The target is an RNA polymerase sigma factor 70 region 4 type 2 domain-containing protein from Streptomyces.

Target sequence: MNRRHRTRHRTRRRTGRRPEFGSYAAAAWPRLLRTAHLLTGDPAEADALARTALSDAYAHWRRIPGDDTDFYVRRLLVRRHLGRRLRRTGPGPKTPLARALATLPARQRVVLVLRLGEELGRLETAEMLGWSVGAVKWHERRGLKALGAA

Starting minibinder sequence: MITKKDVETLFRLKLELRYGIPNGGDPKASKNYSKEEVKEINKEVRKEVEKEYEEEKEEKKKKR

Folding the sequences together gives this model.
């Protein structure tokens, strides 16, 4: 069980070089867009969020640690989402999962997506969000209960 | 705190959020995995969720 950050599976090692931004962005786009859609519940908002996160990453690309690039970009995306709107407009979520996530307060939704979808540990999730581990656990439990109750 | 209902909810969410497998692990509904792969993923995720449930129960006994 690899839930304790014991192995990162970063066996591919180069001289510590940061990937070129365009290459990173192209490779990460499908995942970032999917995460954004789970968080926003709206395709147009998801596209805007993912693009904004990449734009922010581009502006700071030289400062992002090379072996933590993906964590940094995901953090930009998630914190941008939490700092912007707390509701969605448009036709609404298209899938049962997106509909279910849309019923949750934004903080609970973010925690479930990071913990369950992206498999972050509670400590790593807390670091990404700037919260205590207890707060992560609390929101995770509340979100789980809410989705189970429907 | 985790109930049996929570276990089922957690199982469904992990499948859908992590693997994109909908409908509670329906092998026919997955676009990314073969039927056999979905069955193996279901087994692995179920074991994972059950282990988490047992670990949380054990931690509560220690904290009382």

All structures and binding outcomes described here are computed predictions, not measurements.

## Round 1: L10M

Looking at L10M, the predicted binding verdict is strongly favorable. In the binder's first helix, L10 rests against target L116 and L144. Methionine keeps only the L144 contact, while binder L17 gains one with target G117. The contacts alone do not explain so large a gain, though a flexible, unbranched side chain may let the helix settle better on this hydrophobic surface. The variant becomes the parent, the best design so far and the base for further changes.

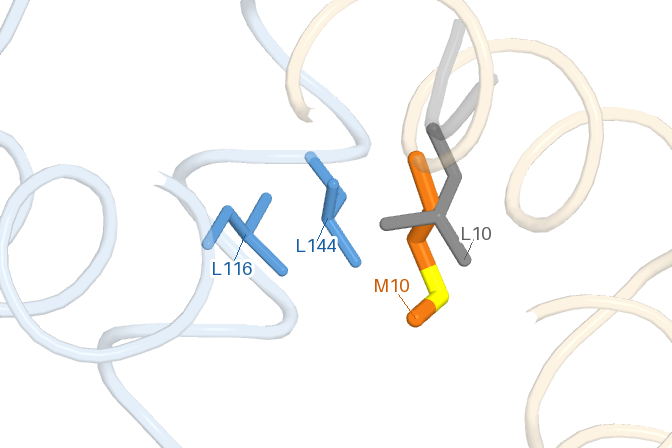
L10M beside target L116 and L144, with the old side chain in gray, the new one in orange and target residues in blue. In every panel, a dashed line is a polar contact in that particular model; the description keeps to bonds found in a majority of the models.

## Round 2: L17K

Predicted binding strength for the L17K variant is far lower than for the parent. Binder L17, further along the first helix, nestles among target L38, L97, L116 and G117, and its backbone forms a hydrogen bond with target R34. With lysine there, the binder cannot be placed reliably on the target. The likely reason is the cost of burying a charge among nonpolar side chains. The parent keeps L17.

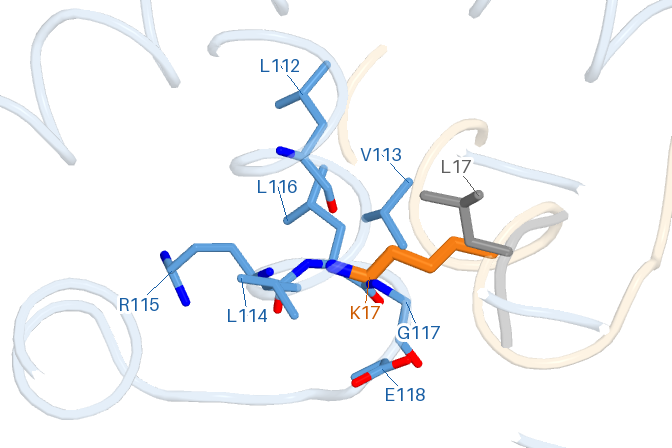
L17K laid onto the parent's pose, with target residues L112 through E118.

## Round 3: M1Y+K5Q

The M1Y+K5Q changes are about neutral for predicted binding. At the binder's N-terminus, M1 only grazes target R141, and tyrosine just as lightly brushes R141 and K145. In the first helix, binder K5 skims target G148 and A149, while glutamine skims G148 alone. A salt bridge also appears between binder E59 and target K137, with no evident benefit. Both changed positions seem too loosely engaged to matter much, and neither change is kept.

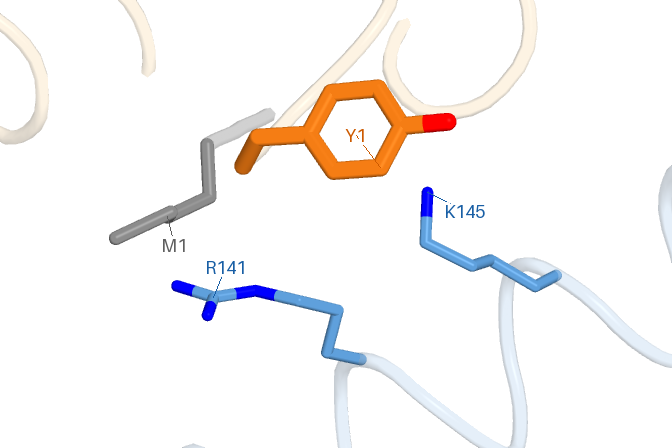
M1Y with target R141 and K145.

## Round 4: M1W+D6Q

For the M1W+D6Q variant, the computed affinity declines. Tryptophan lies against target R141 more fully than methionine does. In the first helix, however, binder D6 gives up its salt bridge to target K145, and the neutral glutamine makes only glancing contact with R141, L144 and K145. Losing an acid beside these basic residues is a plausible cause, but the tryptophan could also contribute. Both changes are dropped.

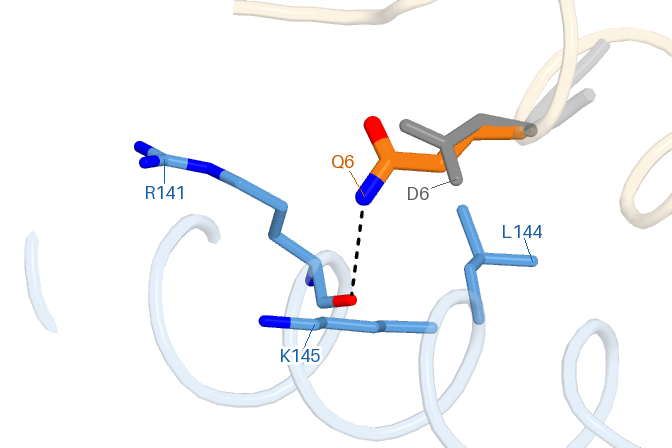
D6Q with target R141, L144 and K145.

## Round 5: L13F

Looking at L13F, the modelled binding verdict is unfavorable. Binder L13 sits midway along the first helix, against target L116 and L147. Phenylalanine retains L147 but trades L116 for target L97 and A100. Elsewhere, binder R18 meets target L116, and binder E59 pairs with target K137. New contacts need not mean a better fit, and the rigid ring may suit this spot less well than leucine does. L13 stays.

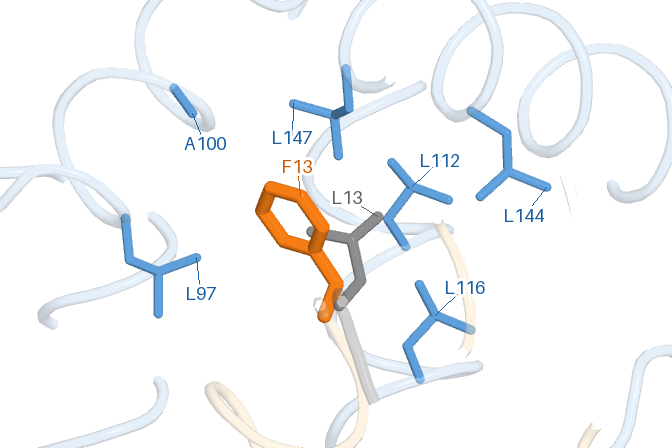
L13F among target L97, A100, L112, L116, L144 and L147.

## Round 6: G24A

Predicted binding strength for the G24A variant is roughly level with the parent. Position 24 lies in a binder loop, where neither glycine nor alanine makes lasting contact with the target. The loop appears to accept the extra methyl group without consequence for the interface, and the change is not carried forward.

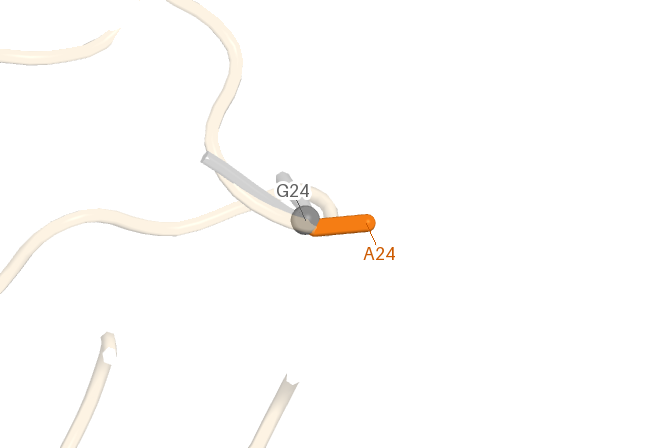
G24A, with no target residue near enough to be drawn.

## Round 7: T9I+E16Q

Together, T9I+E16Q hurt predicted binding badly. Both positions are in the binder's first helix. T9 fits against target L144, L147 and G148, whereas the bulkier isoleucine holds only L147. Binder E16 leans on target L97, whereas glutamine here merely brushes R34, T95 and L97. A new hydrogen bond from binder K5 to the backbone of target G148 does not compensate. The helix seems less well seated, although this round alone cannot say which change is responsible. The parent is unchanged.

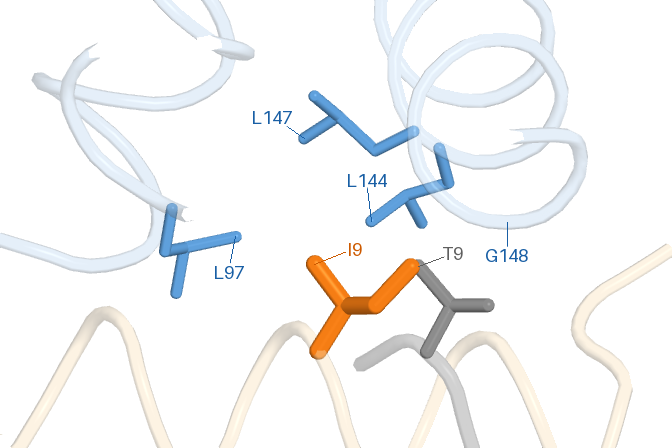
T9I with target L97, L144, L147 and G148.

## Round 8: L17N+E52L

For the L17N+E52L variant, the expected affinity falls sharply. No reliable bound arrangement emerges, so only the parent's contacts can guide us. Binder E52, in the second helix, has just a faint contact with target R115, while binder L17 occupies the hydrophobic patch around target L38, L97 and L116. A small polar amide in that patch is the likelier problem, echoing L17K, though the changes are not tested separately. Neither is kept.

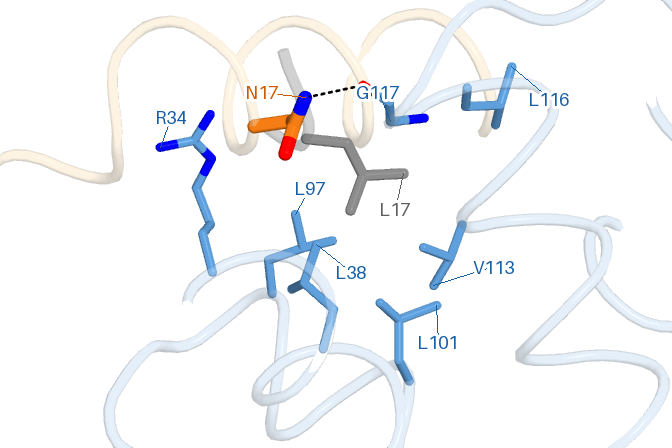
L17N with target R34, L38, L97, L101, V113, L116 and G117.

## Round 9: E16Q

Looking at E16Q alone, the predicted binding verdict is favorable. Glutamate and glutamine both rest on target L97, and binder E59 gains a salt bridge to target K137. Glutamine has nearly the same shape as glutamate without the charge, so it may be easier to hold against a leucine. E16Q joins L10M in the parent.

This also clarifies round 7, which starts from the same design. The two variants differ only by T9I, so the isoleucine accounts for that large drop, at least alongside Q16.

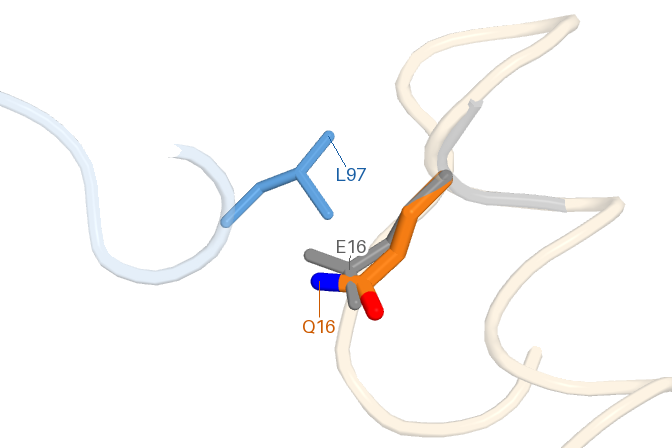
E16Q beside target L97.

## Round 10: D6E+E56D

Computed binding strength for the D6E+E56D variant is about the same as for the parent. Lengthening binder D6 moves its salt bridge from target K145 to R141 and adds contact with target L144. Shortening binder E56, in the second helix, breaks its bridges to target R122 and R141, leaving a light touch on K137. Meanwhile, binder E52 pairs with R122. The acids appear to exchange partners at little net cost, and the parent stands.

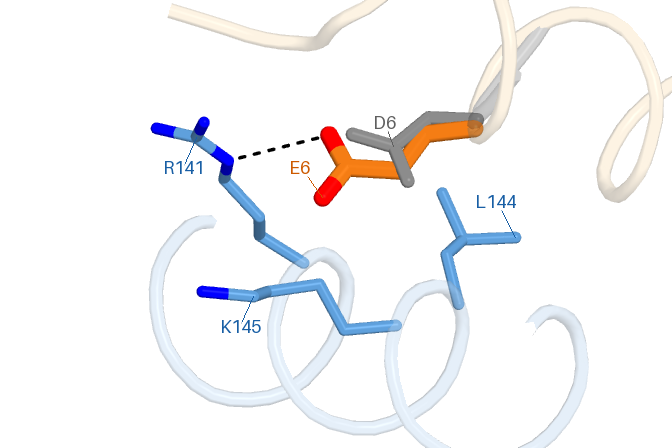
D6E with target R141, L144 and K145.

## Round 11: E56Q

The E56Q change is essentially neutral for modelled binding. Binder E56 loses its salt bridges to target R122 and R141, and glutamine finds no stable partner. Binder E52 again takes up R122, which may cushion the loss. Exposed salt bridges also often contribute little, because water solvates the separated charges well. E56 is retained.

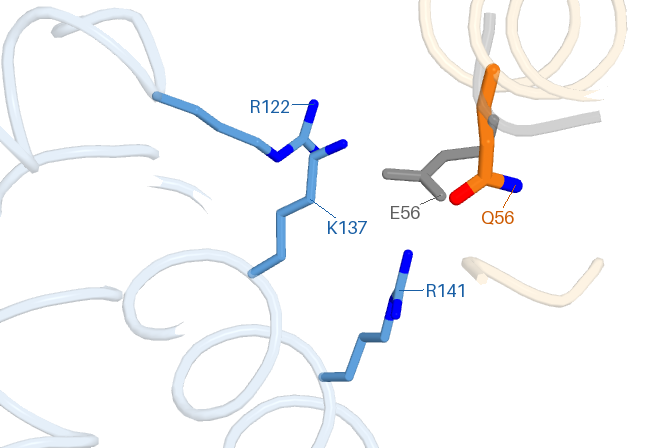
E56Q with target R122, K137 and R141.

## Round 12: L17V

For the L17V variant, the predicted affinity declines. Valine still touches target L97 and L116, but loses leucine's contacts with L38 and G117 and the backbone hydrogen bond to R34. Next door, binder R18 loses its hydrogen bond to the backbone of target L116 and its contact with G117. New contacts from binder I2, D6 and M10 to target R141, K145 and E140, respectively, do not make up the difference. Position 17 seems to need reach as well as nonpolar character, and valine is set aside.

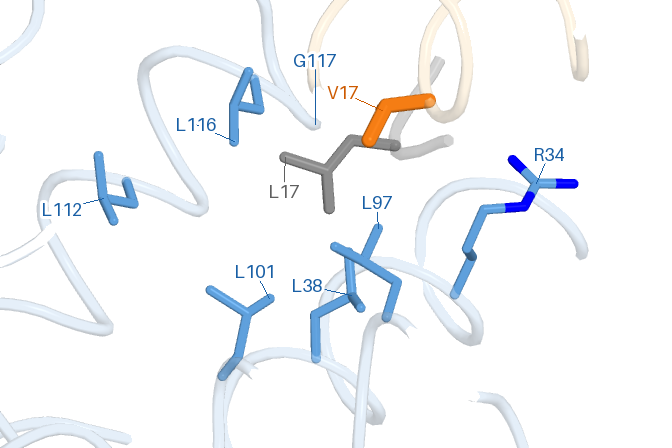
L17V with target R34, L38, L97, L101, L112, L116 and G117.

## Round 13: M1D

Looking at M1D, the computed binding verdict is neutral. In the current parent, the backbone of M1 forms a hydrogen bond with target K145; with aspartate, that bond shifts to target R141. Binder D6 nestles against K145, while binder E59 loses its bridge to target K137. A backbone bond requires no particular side chain, which may help explain the tolerance at this terminus. M1 remains.

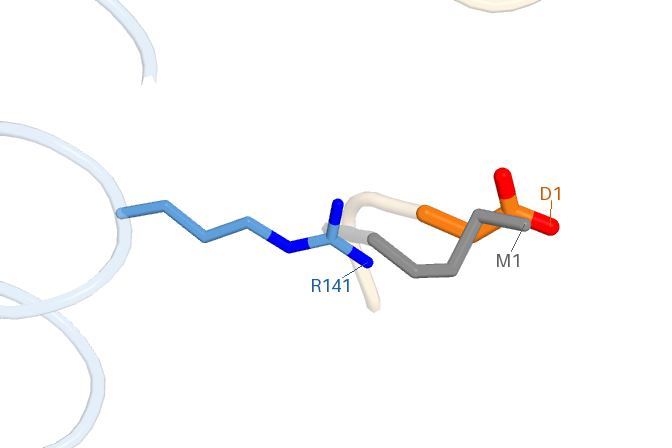
M1D beside target R141.

## Round 14: M1E+L13Y

Expected binding strength for the M1E+L13Y variant is close to the parent's. Glutamate at the binder's terminus loses the backbone hydrogen bond to target K145 and only grazes that residue. Tyrosine behaves like the earlier phenylalanine, keeping target L147 and exchanging L116 for L97 and A100. The contacts do not explain why this variant holds level when L13F does not; the hydroxyl, the accompanying M1E or the different parent could each matter. Neither change is adopted.

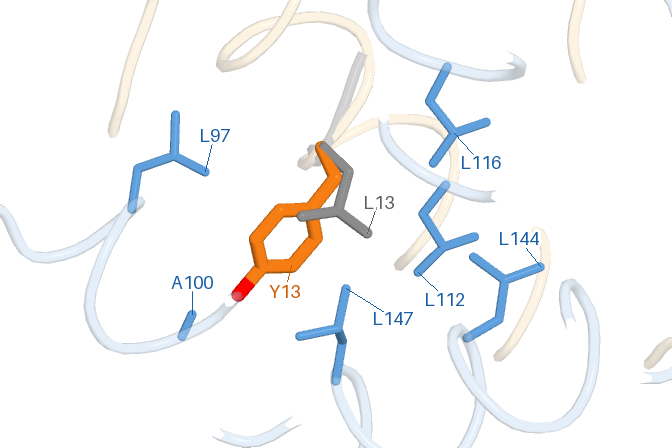
L13Y among target L97, A100, L112, L116, L144 and L147.

## Round 15: Q16R

The Q16R change hurts predicted binding. Arginine lies against target L97 just as glutamine does, so no lost contact explains the result. Glutamine now outranks both an acidic and a basic residue at binder position 16, suggesting that this site beside a leucine prefers an uncharged side chain. The parent keeps Q16.

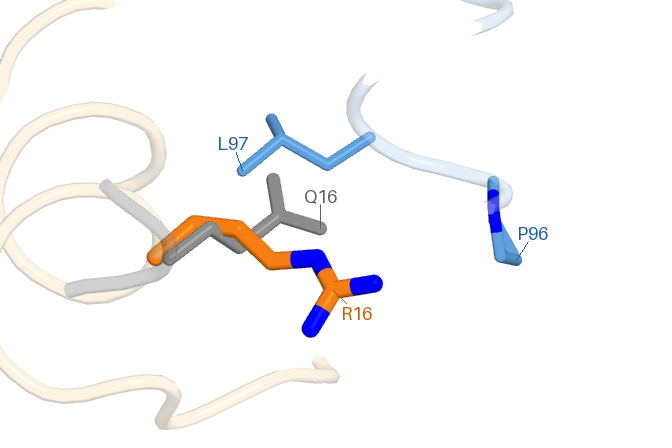
Q16R with target P96 and L97.

## Round 16: I2L+L17M

For the I2L+L17M variant, the modelled affinity improves. In the binder's N-terminal loop, I2 has no persistent target contact, and leucine only skims target R122 and L144. More happens at position 17. Methionine keeps target L38, L116 and G117, gives up L97 and the backbone hydrogen bond to R34, and reaches L101, L112 and V113. Elsewhere, binder D6 settles against target K145, and binder E59 loses its bridge to target K137.

A long, flexible side chain extending further into the hydrophobic patch is the likeliest source of the gain, but no variant separates it from I2L. Both changes are carried forward.

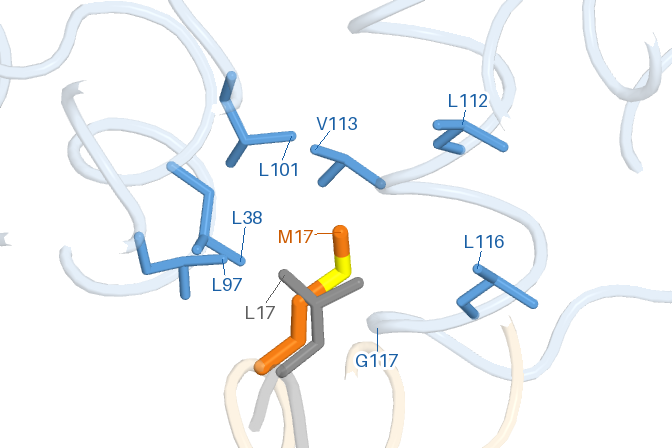
L17M with target L38, L97, L101, L112, V113, L116 and G117.

## Round 17: K60E

Looking at K60E, the predicted binding verdict is neutral. Position 60 is late in the binder's second helix, and neither lysine nor glutamate engages the target consistently. Although the target is rich in arginine, extra negative charge here brings no clear benefit. The change is not kept.

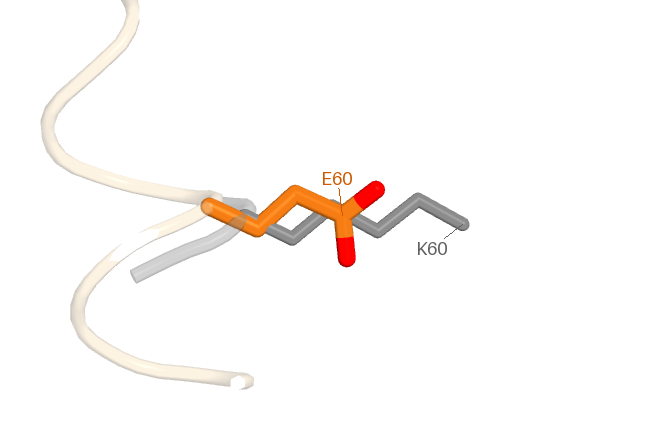
K60E, with no target residue close enough to show.

## The resulting design

The best design overall carries I2L+L10M+E16Q+L17M. It is predicted to bind far better than the starting design, and its interface is modelled with confidence.

Final sequence: MLTKKDVETMFRLKLQMRYGIPNGGDPKASKNYSKEEVKEINKEVRKEVEKEYEEEKEEKKKKR

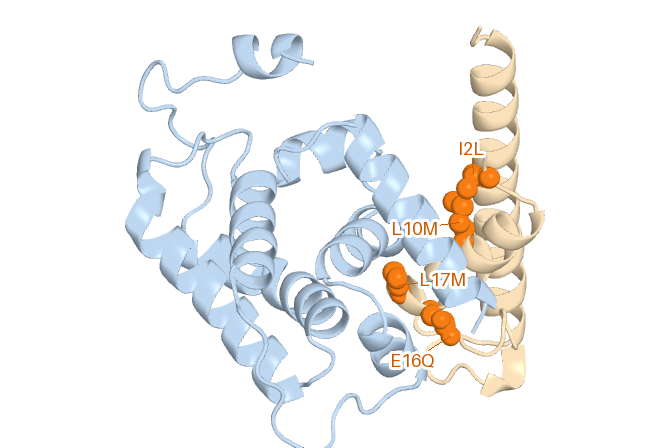
The whole final complex, with the target in pale blue, the binder in pale orange and the side chains that differ from the start as orange spheres.

## What this target wants

The predictions favor a binder helix that lays a mostly nonpolar face, built from positions 9, 10, 13 and 17, across the target's leucine-rich surface. Position 17 does best with a long hydrophobic side chain: leucine serves, and methionine, tested together with I2L, ranks higher and reaches target L101, L112 and V113. Methionine is strongly preferred to leucine at position 10, which meets target L116 and L144 in the final model. Leucine suits position 13, against target L116 and L147, and the compact threonine suits position 9, close to target G148. Alongside this face, position 16 favors neutral glutamine on target L97.

Charged residues line the edges. In the final model, binder K14 rests on target L116, and binder R18 pairs with target E119 while bonding to the backbone of L116, though neither position is varied. An acid at binder position 6, near target R141 and K145, appears worth keeping, on the evidence of paired changes only. Binder positions 1, 5, 24, 56 and 60 accept substitutions with little predicted effect.

The predictions argue most strongly against lysine, and probably asparagine, at position 17, and against isoleucine at position 9. They also disfavor the short valine at 17 and either charge at 16, and they show no advantage for an aromatic ring at 13. Overall, they favor a well-fitted hydrophobic face on the first helix over extra salt bridges around it.